# A helical minibinder on the surface of a polyketide cyclase

The surface covered by the binder consisted of a helix near the target's C-terminus and the loops and strand edges beside it. The target was a polyketide cyclase from *Rugosimonospora africana*, possibly one domain of the full protein, and the binder was a helical miniprotein of 78 residues. All structures and outcomes described here were computed rather than measured, with each design judged at its predicted interface.

Target sequence: MMARFSNDLLIQRPVDAVFAYLSDLENLPRWNYAIRQTRRIGTGPIGVGTVYRQVRTLPHPMEESLEITEFAPNRRLVIHGGLGVFDGSLTYLLEPTNDATRLINEIELTGRGARGALAGIAKHSVKQAVAQNLEVLRNLLER

Starting binder: MTIEELMAEIMELKEQIKEKIKGNGKALKELKDFTDQLNFYYKDFMGDSDVSEEEYEENKKLYEKAVKILKEDLKKLN

The predicted pose of the binder on its target:
Amino acid sequence: MMARFSNDLLIQRPVDAVFAYLSDLENLPRWNYAIRQTRRIGTGPIGVGTVYRQVRTLPHPMEESLEITEFAPNRRLVIHGGLGVFDGSLTYLLEPTNDATRLINEIELTGRGARGALAGIAKHSVKQAVAQNLEVLRNLLER
Amino acid sequence: MTIEELMAEIMELKEQIKEKIKGNGKALKELKDFTDQLNFYYKDFMGDSDVSEEEYEENKKLYEKAVKILKEDLKKLN
Repeated sequence: MMARFSNDLLIQRPVDAVFAYLSDLENLPRWNYAIRQTRRIGTGPIGVGTVYRQVRTLPHPMEESLEITEFAPNRRLVIHGGLGVFDGSLTYLLEPTNDATRLINEIELTGRGARGALAGIAKHSVKQAVAQNLEVLRNLLER
Repeated sequence: MTIEELMAEIMELKEQIKEKIKGNGKALKELKDFTDQLNFYYKDFMGDSDVSEEEYEENKKLYEKAVKILKEDLKKLN
């Protein structure tokens, strides 16, 4: 069983500027208040298969891996990673609109085994946290 | 039952399961991580004054399921 939800907003910056900042996941601590550190593992161009090590403080202290699984410049970014006992798939869709960008963040939470049916418990908290984080991202980019 | 009462039951079941898996460090960590994470979402949900009655009831069903899952886990350990 899985929980699915989305957040969206308009960012008054060109799509290439938004994608360049968003797709560098080492930027996460600058706009996601639950992330203390994100560090790329390995070298080479950022793209499908790029892995990061991430240190979270919420919902509780933990270290996780993130992997980029889809990478379509200026259009689409998909990241797979953990959220403690749940697994997450974060899809970012970018649509240019004049000189701005519509950013849609679709999130899918799942879990392993019988406990996977409980991913919905996280929905309220994660959806609100993502909305707040995206506002910080927008403010940061529109500076 | 309220979500508060369900969460109290979850924590009681956690302690009972913990006793059954004493000596299994991996299982103990997994149980602790699971219940700590549930408790975080519980506190966040209960502290939000904007939660609708519909959201409350949907969430309550999930806490009821969590109780059932942990009861099944405990039963398998006997």

The binder's second helix ran from the target's Leu58–His60 segment and Val85 loop across to the target helix spanning Ala114 to Gln128. Its third helix lay along that same target helix. Each design was made from the incumbent, the best design so far, and compared with it. Mutations always refer to the binder.

## The second helix and the connecting loop

The combination of F40K, Y41L, D48K and N59H was likely a large setback. In the starting binder's second helix, Phe40 rested on the target's Leu58 and Pro59, and Tyr41 on its Phe86, Ile121, Ala122 and Ser125. The binder's loop residue Asp48 hydrogen-bonded to the target's His124 and Gln128. With both rings removed and that charge reversed, no reliable binding mode emerged, so the responsible mutation could not be identified.

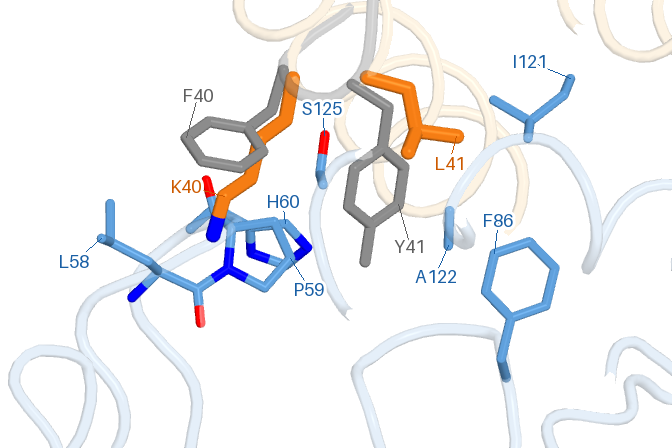
Y41L and F40K, overlaid on the earlier pose near the target's Leu58, Pro59, Phe86 and Ile121, with old side chains in gray, new ones in orange and target residues in blue. Only one of the repeated predictions is pictured each time, with dashes for its possible hydrogen bonds; some don't hold up in repeat predictions, and the text doesn't count them.

The design carrying F40L, D48H, E55H and L62Y was predicted to be strongly destabilizing for binding. Leu40 lost the packing of the phenyl ring, and His48 only grazed the target's His124, which His55 now contacted from the third helix. The bulkier Tyr62 reached the target's Met1 as well as Gly120 and Ile121. The binder shifted, and its Gln37 lost hydrogen bonds to the target backbone at Leu83 and Val85.

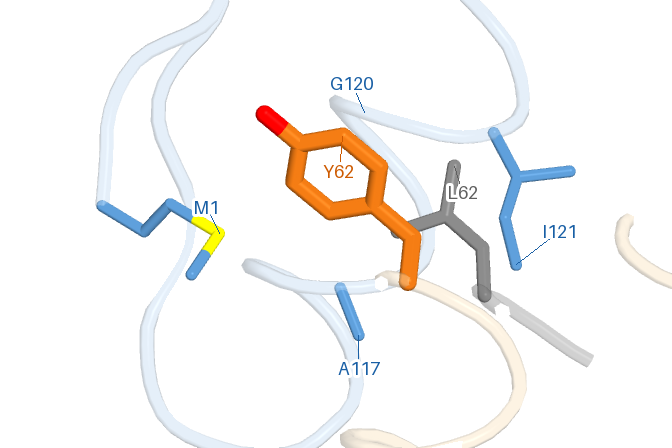
L62Y beside the target's Met1, Ala117, Gly120 and Ile121.

## The third helix and neighbouring positions

Edited by I69A alone, the binder was expected to bind more strongly, and this design became the incumbent. Ile69, in the third helix, had contacted the target's Ala114, Arg115 and Leu118, whereas alanine sat against Gly113 and Ala114. The binder's Phe34 gained contact with Ala114 and its Leu38 with Leu118, although Gln37 lost its backbone hydrogen bonds. The smaller side chain may have let the binder settle more closely around the target helix.

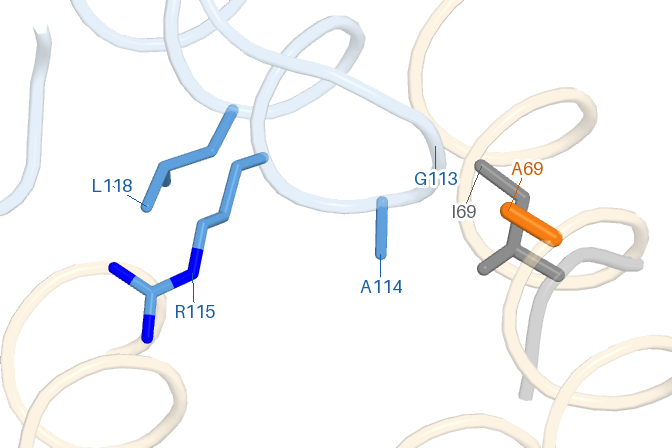
I69A with the target's Gly113, Ala114, Arg115 and Leu118.

Together, Q37E, Y63H, K65E and A66L were likely an improvement, and all were carried forward. Glu37, in the second helix, hydrogen-bonded to the target's His60 and the backbone of Val85, as suits a carboxylate facing hydrogen-bond donors. In the third helix, Leu66 covered the target's Ala114 and Ala117, which alanine had scarcely reached. His63 still touched the target's Ile121, and Glu65 made little contact. The binder's Glu30 also gained a salt bridge to the target's Arg115. No mutation could be credited individually.

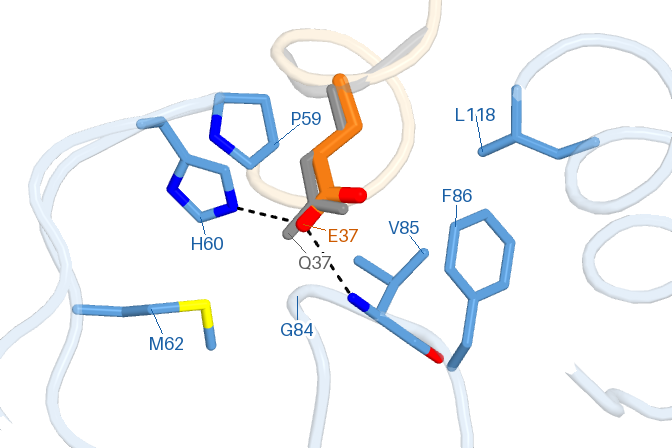
Q37E among the target's Pro59, His60, Gly84 and Val85.

For F34Y, H63V and E65M, the computed verdict was a severe destabilization of binding. No dependable pose was obtained. Phe34, in the second helix, had nestled against the target's Ala114, Arg115 and Leu118, where an added hydroxyl might have been hard to accommodate. Replacing His63, which had lain on the target's Ile121, or the peripheral Glu65 could also have contributed.

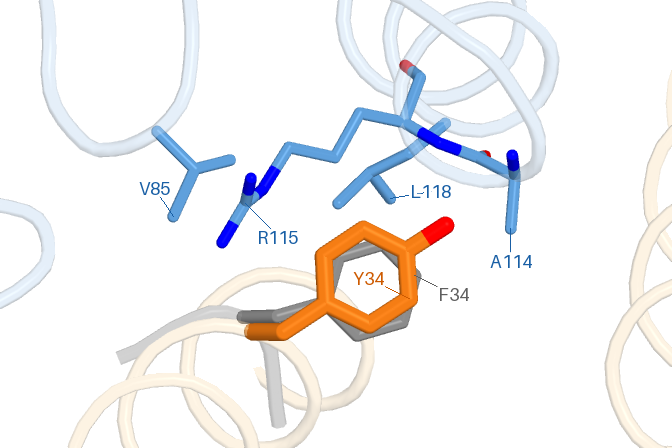
F34Y near the target's Val85, Ala114, Arg115 and Leu118.

With F34L, E37K, D48S and V51A, the binder was predicted to bind far less strongly. Leu34 kept the same partners as phenylalanine. Lys37 still hydrogen-bonded to the target's His60 but not to the Val85 backbone, plausibly because an amine cannot accept a bond from a backbone NH. In the binder's loop, Ser48 held the target's His124 but released Gln128, and position 51 remained marginal.

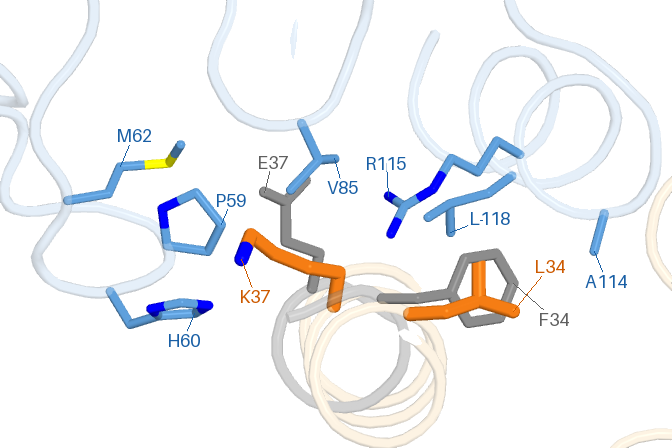
E37K and F34L with the target's His60, Val85, Arg115 and Leu118.

The set M7F, D36L and L62S was likely an advance, and it became the incumbent. Phe7, in the first helix, had no consistent contact with the target, and Leu36 lay against the target's His60 as aspartate had. Ser62 still met the target's Gly120 and Ile121. Nearby, the binder's Val51 and Glu55 engaged the target's His124, and its Glu58 reached Lys123. A shorter residue opposite the glycine may have allowed a closer approach, though this mutation was not isolated.

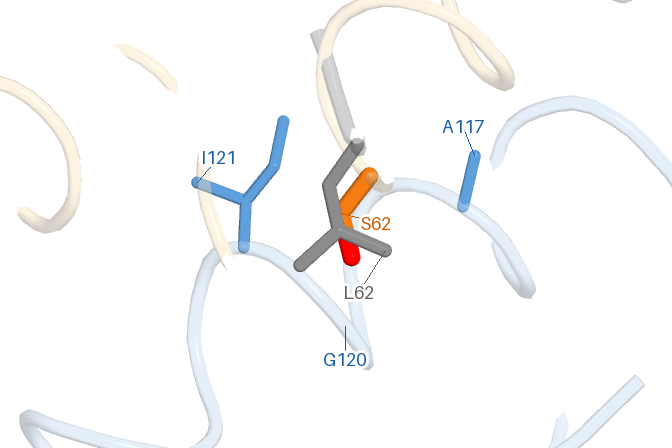
L62S opposite the target's Ala117, Gly120 and Ile121.

## Contacts on either side of the target helix

The mutations D33T, V51N, H63R and L70I were modelled as strongly destabilizing for binding. Thr33 and Arg63 kept their respective target partners, His60 and Ile121, and Ile70 stayed peripheral, but the polar Asn51 left the target's His124. Elsewhere, the binder's Phe34 lost the target's Arg115 and Leu118, and its Glu37 left Pro59 and paired with Arg115. The cost may have come from this rearrangement of the second helix.

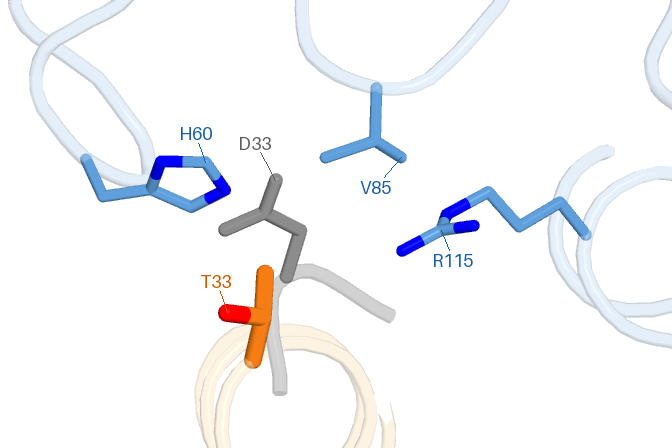
D33T near the target's His60, Val85 and Arg115.

Given L38F, D48L, H63L and E65V, the binder was expected to bind much more weakly. Phe38, in the second helix, added the target's Ile121 to its contact with Leu118. Leu63 stayed on Ile121, and Val65 reached the target's Met1 and Ala117. Leu48, however, could not hydrogen-bond to the target's His124 or Gln128, and the binder's Phe45, Val51 and Glu55 all lost His124. The added nonpolar contacts apparently did not compensate.

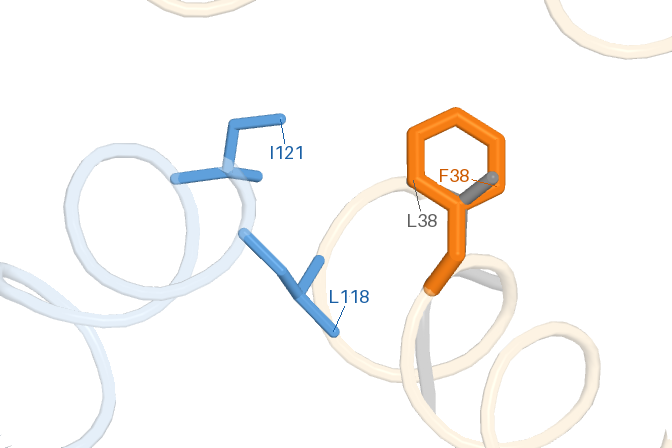
L38F beside the target's Leu118 and Ile121.

Combining E37M, N59Q and A69I was likely a setback. Met37 extended to the target's Phe86 and Leu118 but gave up the hydrogen bonds to His60 and Val85. Gln59, in the third helix, preserved asparagine's bond to the backbone of the target's Ile121. Ile69 restored the bulk whose removal had been favorable, so either it or the lost polar bonds could explain the result.

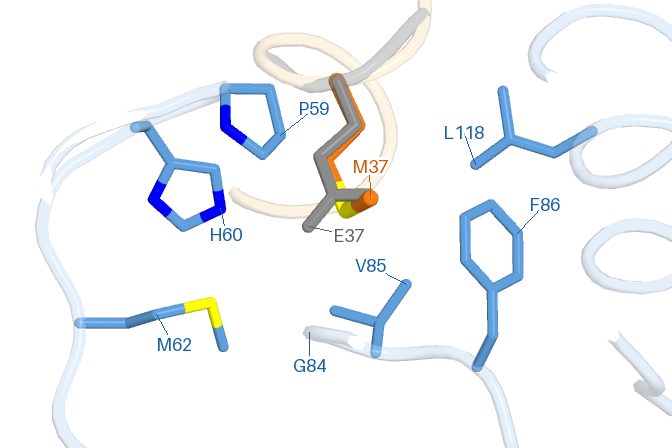
E37M with the target's His60, Val85, Phe86 and Leu118.

The design with D33L, F40E, D48T and E65M was computed to destabilize binding. Leu33 remained on the target's His60, and Met65 touched its Met1. The charged Glu40 left the target's nonpolar Leu58 and Pro59, while Thr48 contacted His124 without aspartate's hydrogen bonds. Both losses were plausible causes.

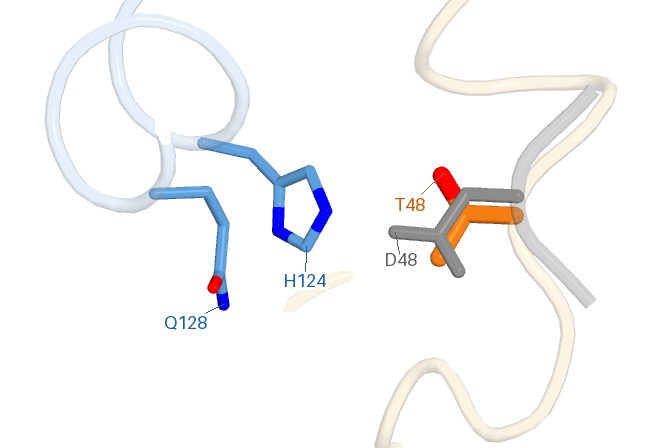
D48T beside the target's His124 and Gln128.

## Ring-bearing positions and their surroundings

Edited by F34L, F40A and L70I, the binder was predicted to bind less strongly. Leu34 now touched the target's Val85 and Arg115 but lost Ala114 and Leu118. Ala40 scarcely reached the target's Pro59, and Ile70 lost an already faint contact. The smaller side chains probably left nonpolar surface uncovered.

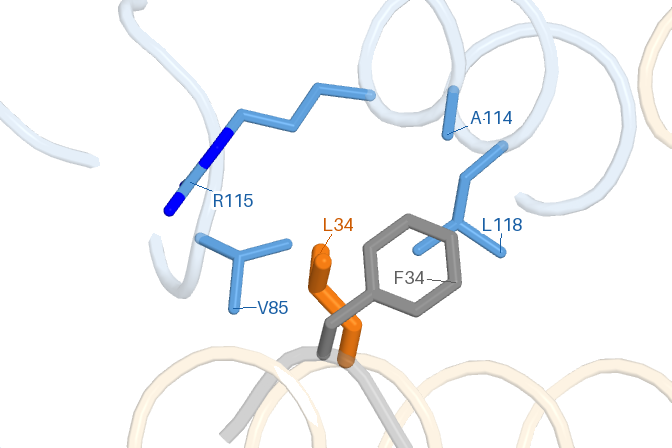
F34L among the target's Val85, Ala114, Arg115 and Leu118.

The trio E37P, F40I and Y41V was likely a step backward. Pro37 kept only the target's Pro59, and Ile40 made no lasting contact. Tyr41 had stretched from the target's Pro59 to Ala122, Ser125 and Val126, whereas valine reached just Ala122 and Ser125. Proline and β-branched residues may also have weakened the second helix itself.

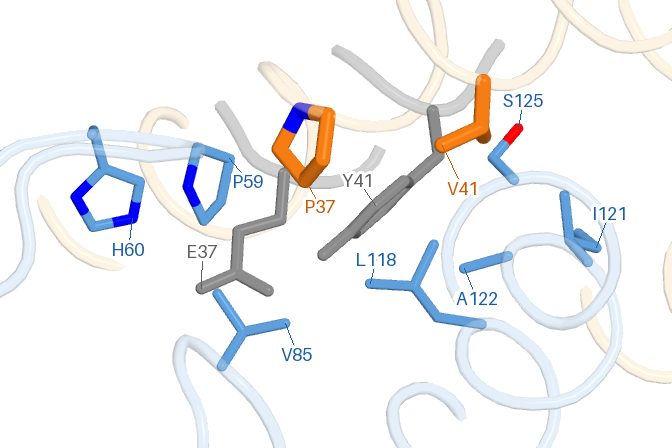
E37P and Y41V near the target's Pro59, His60, Ala122 and Ser125.

For F40Y, E65Y and L66F, the predicted effect on binding was destabilizing. Tyr40 retained the target's Leu58 and Pro59, Phe66 retained Ala114, Ala117 and Ile121, and Tyr65 packed against Met1 and Ala117. The binder's Glu37 lost the target's Gly84 and its Glu58 lost Lys123, but these modest changes did not clearly explain the outcome.

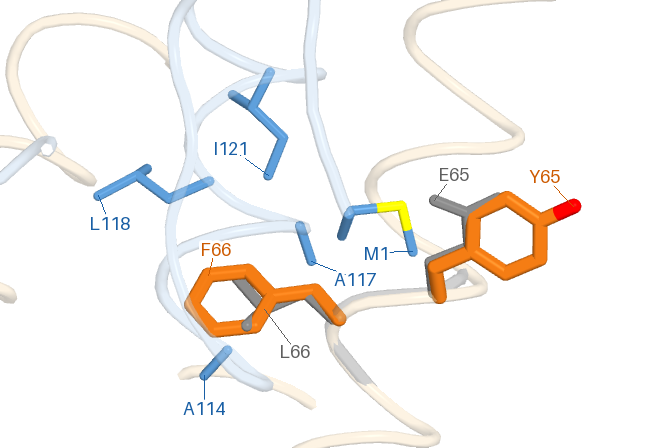
L66F and E65Y with the target's Met1, Ala114, Ala117 and Ile121.

## Positions around the target's Ile121 and Ala114

With S62D alone, the binder was expected to bind about as strongly, and the incumbent was retained. Aspartate kept serine's contacts with the target's Gly120 and Ile121, although the binder's Glu58 no longer packed against Lys123. This position appeared to tolerate a charge on a short side chain.

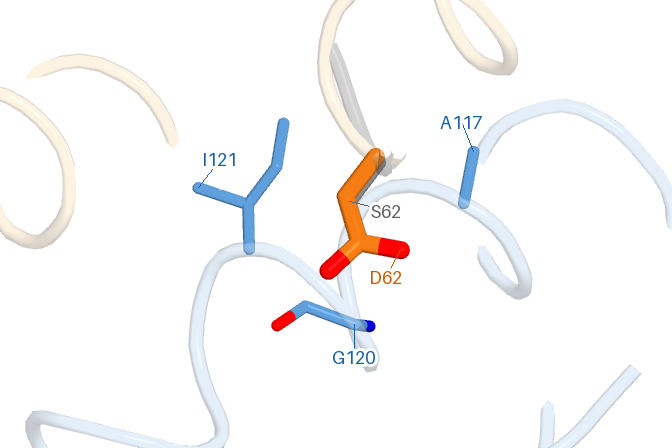
S62D opposite the target's Ala117, Gly120 and Ile121.

L38F by itself was likely a wash, and leucine was kept. The ring again reached the target's Ile121 as well as Leu118, without predicted benefit. This suggested that the large loss in the earlier design containing L38F arose from the accompanying mutations.

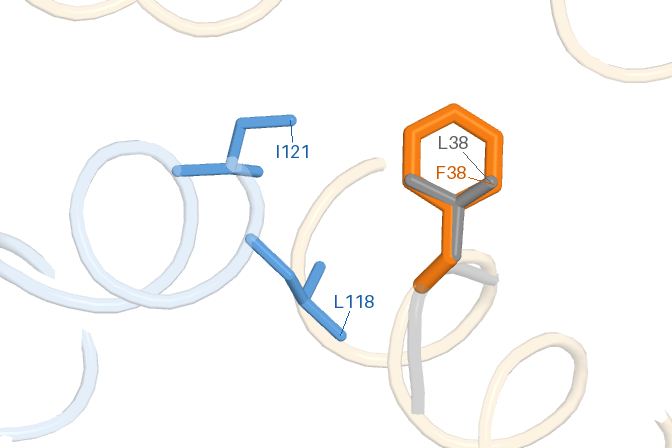
L38F against the target's Leu118 and Ile121.

The mutations F34P, E37L, A69M and D73E were predicted to destabilize binding severely. Pro34, Leu37 and Glu73 had no stable target contacts, and Met69 touched the target's Gly113 instead of Ala114. The binder's Asp33, Phe40 and Tyr41 also lost their respective target partners His60, Leu58 and Pro59. Much of the second helix had apparently pulled away, perhaps distorted by the proline.

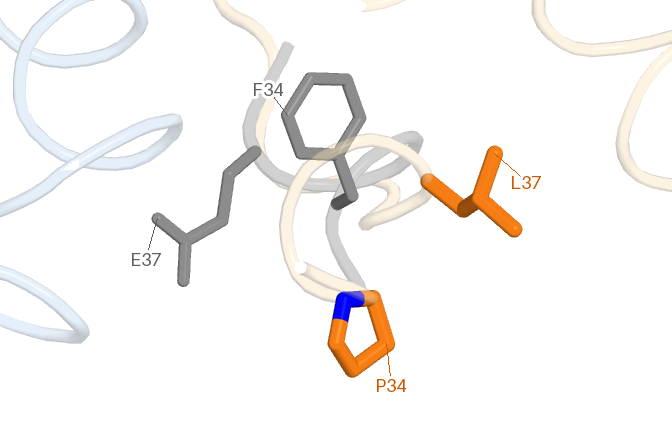
E37L and F34P, with the old binder overlaid on the new pose and no target residue near enough to be drawn.

## The interface as a whole

The best design overall carried M7F, D36L, Q37E, L62S, Y63H, K65E, A66L and I69A. It was predicted to bind far better than the starting binder, with a confidently modelled interface.

Final binder: MTIEELFAEIMELKEQIKEKIKGNGKALKELKDFTLELNFYYKDFMGDSDVSEEEYEENKKSHEELVKALKEDLKKLN

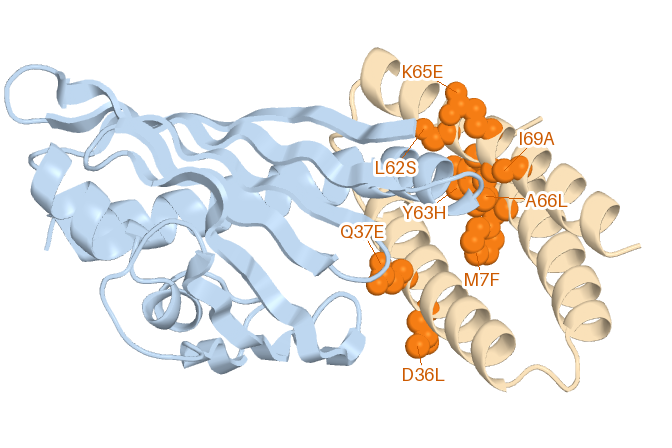
The final complex, with the target in pale blue, the binder in pale orange and side chains that differ from the start as orange spheres.

The predictions favored a second helix with three aromatic anchors: Phe34 against the target's Ala114, Arg115 and Leu118, Phe40 on its Leu58 and Pro59, and Tyr41 between Pro59 and the target helix. They also favored two carboxylates on the binder, Glu37 for the target's His60 and Val85 backbone, and Asp48 for its His124 and Gln128. Every design replacing one of these five residues fared worse, although each included other mutations.

In the third helix, the predictions favored small residues where the target's own surface was glycine and alanine: serine or aspartate at binder position 62 and, with the most direct evidence, alanine at 69. The binder's His63 and Leu66 covered the target's Ile121, and position 38 accepted leucine or phenylalanine. The predictions argued against bulk at 62 or 69, proline in the second helix, and trading the hydrogen bonds at 37 and 48 for nonpolar contact.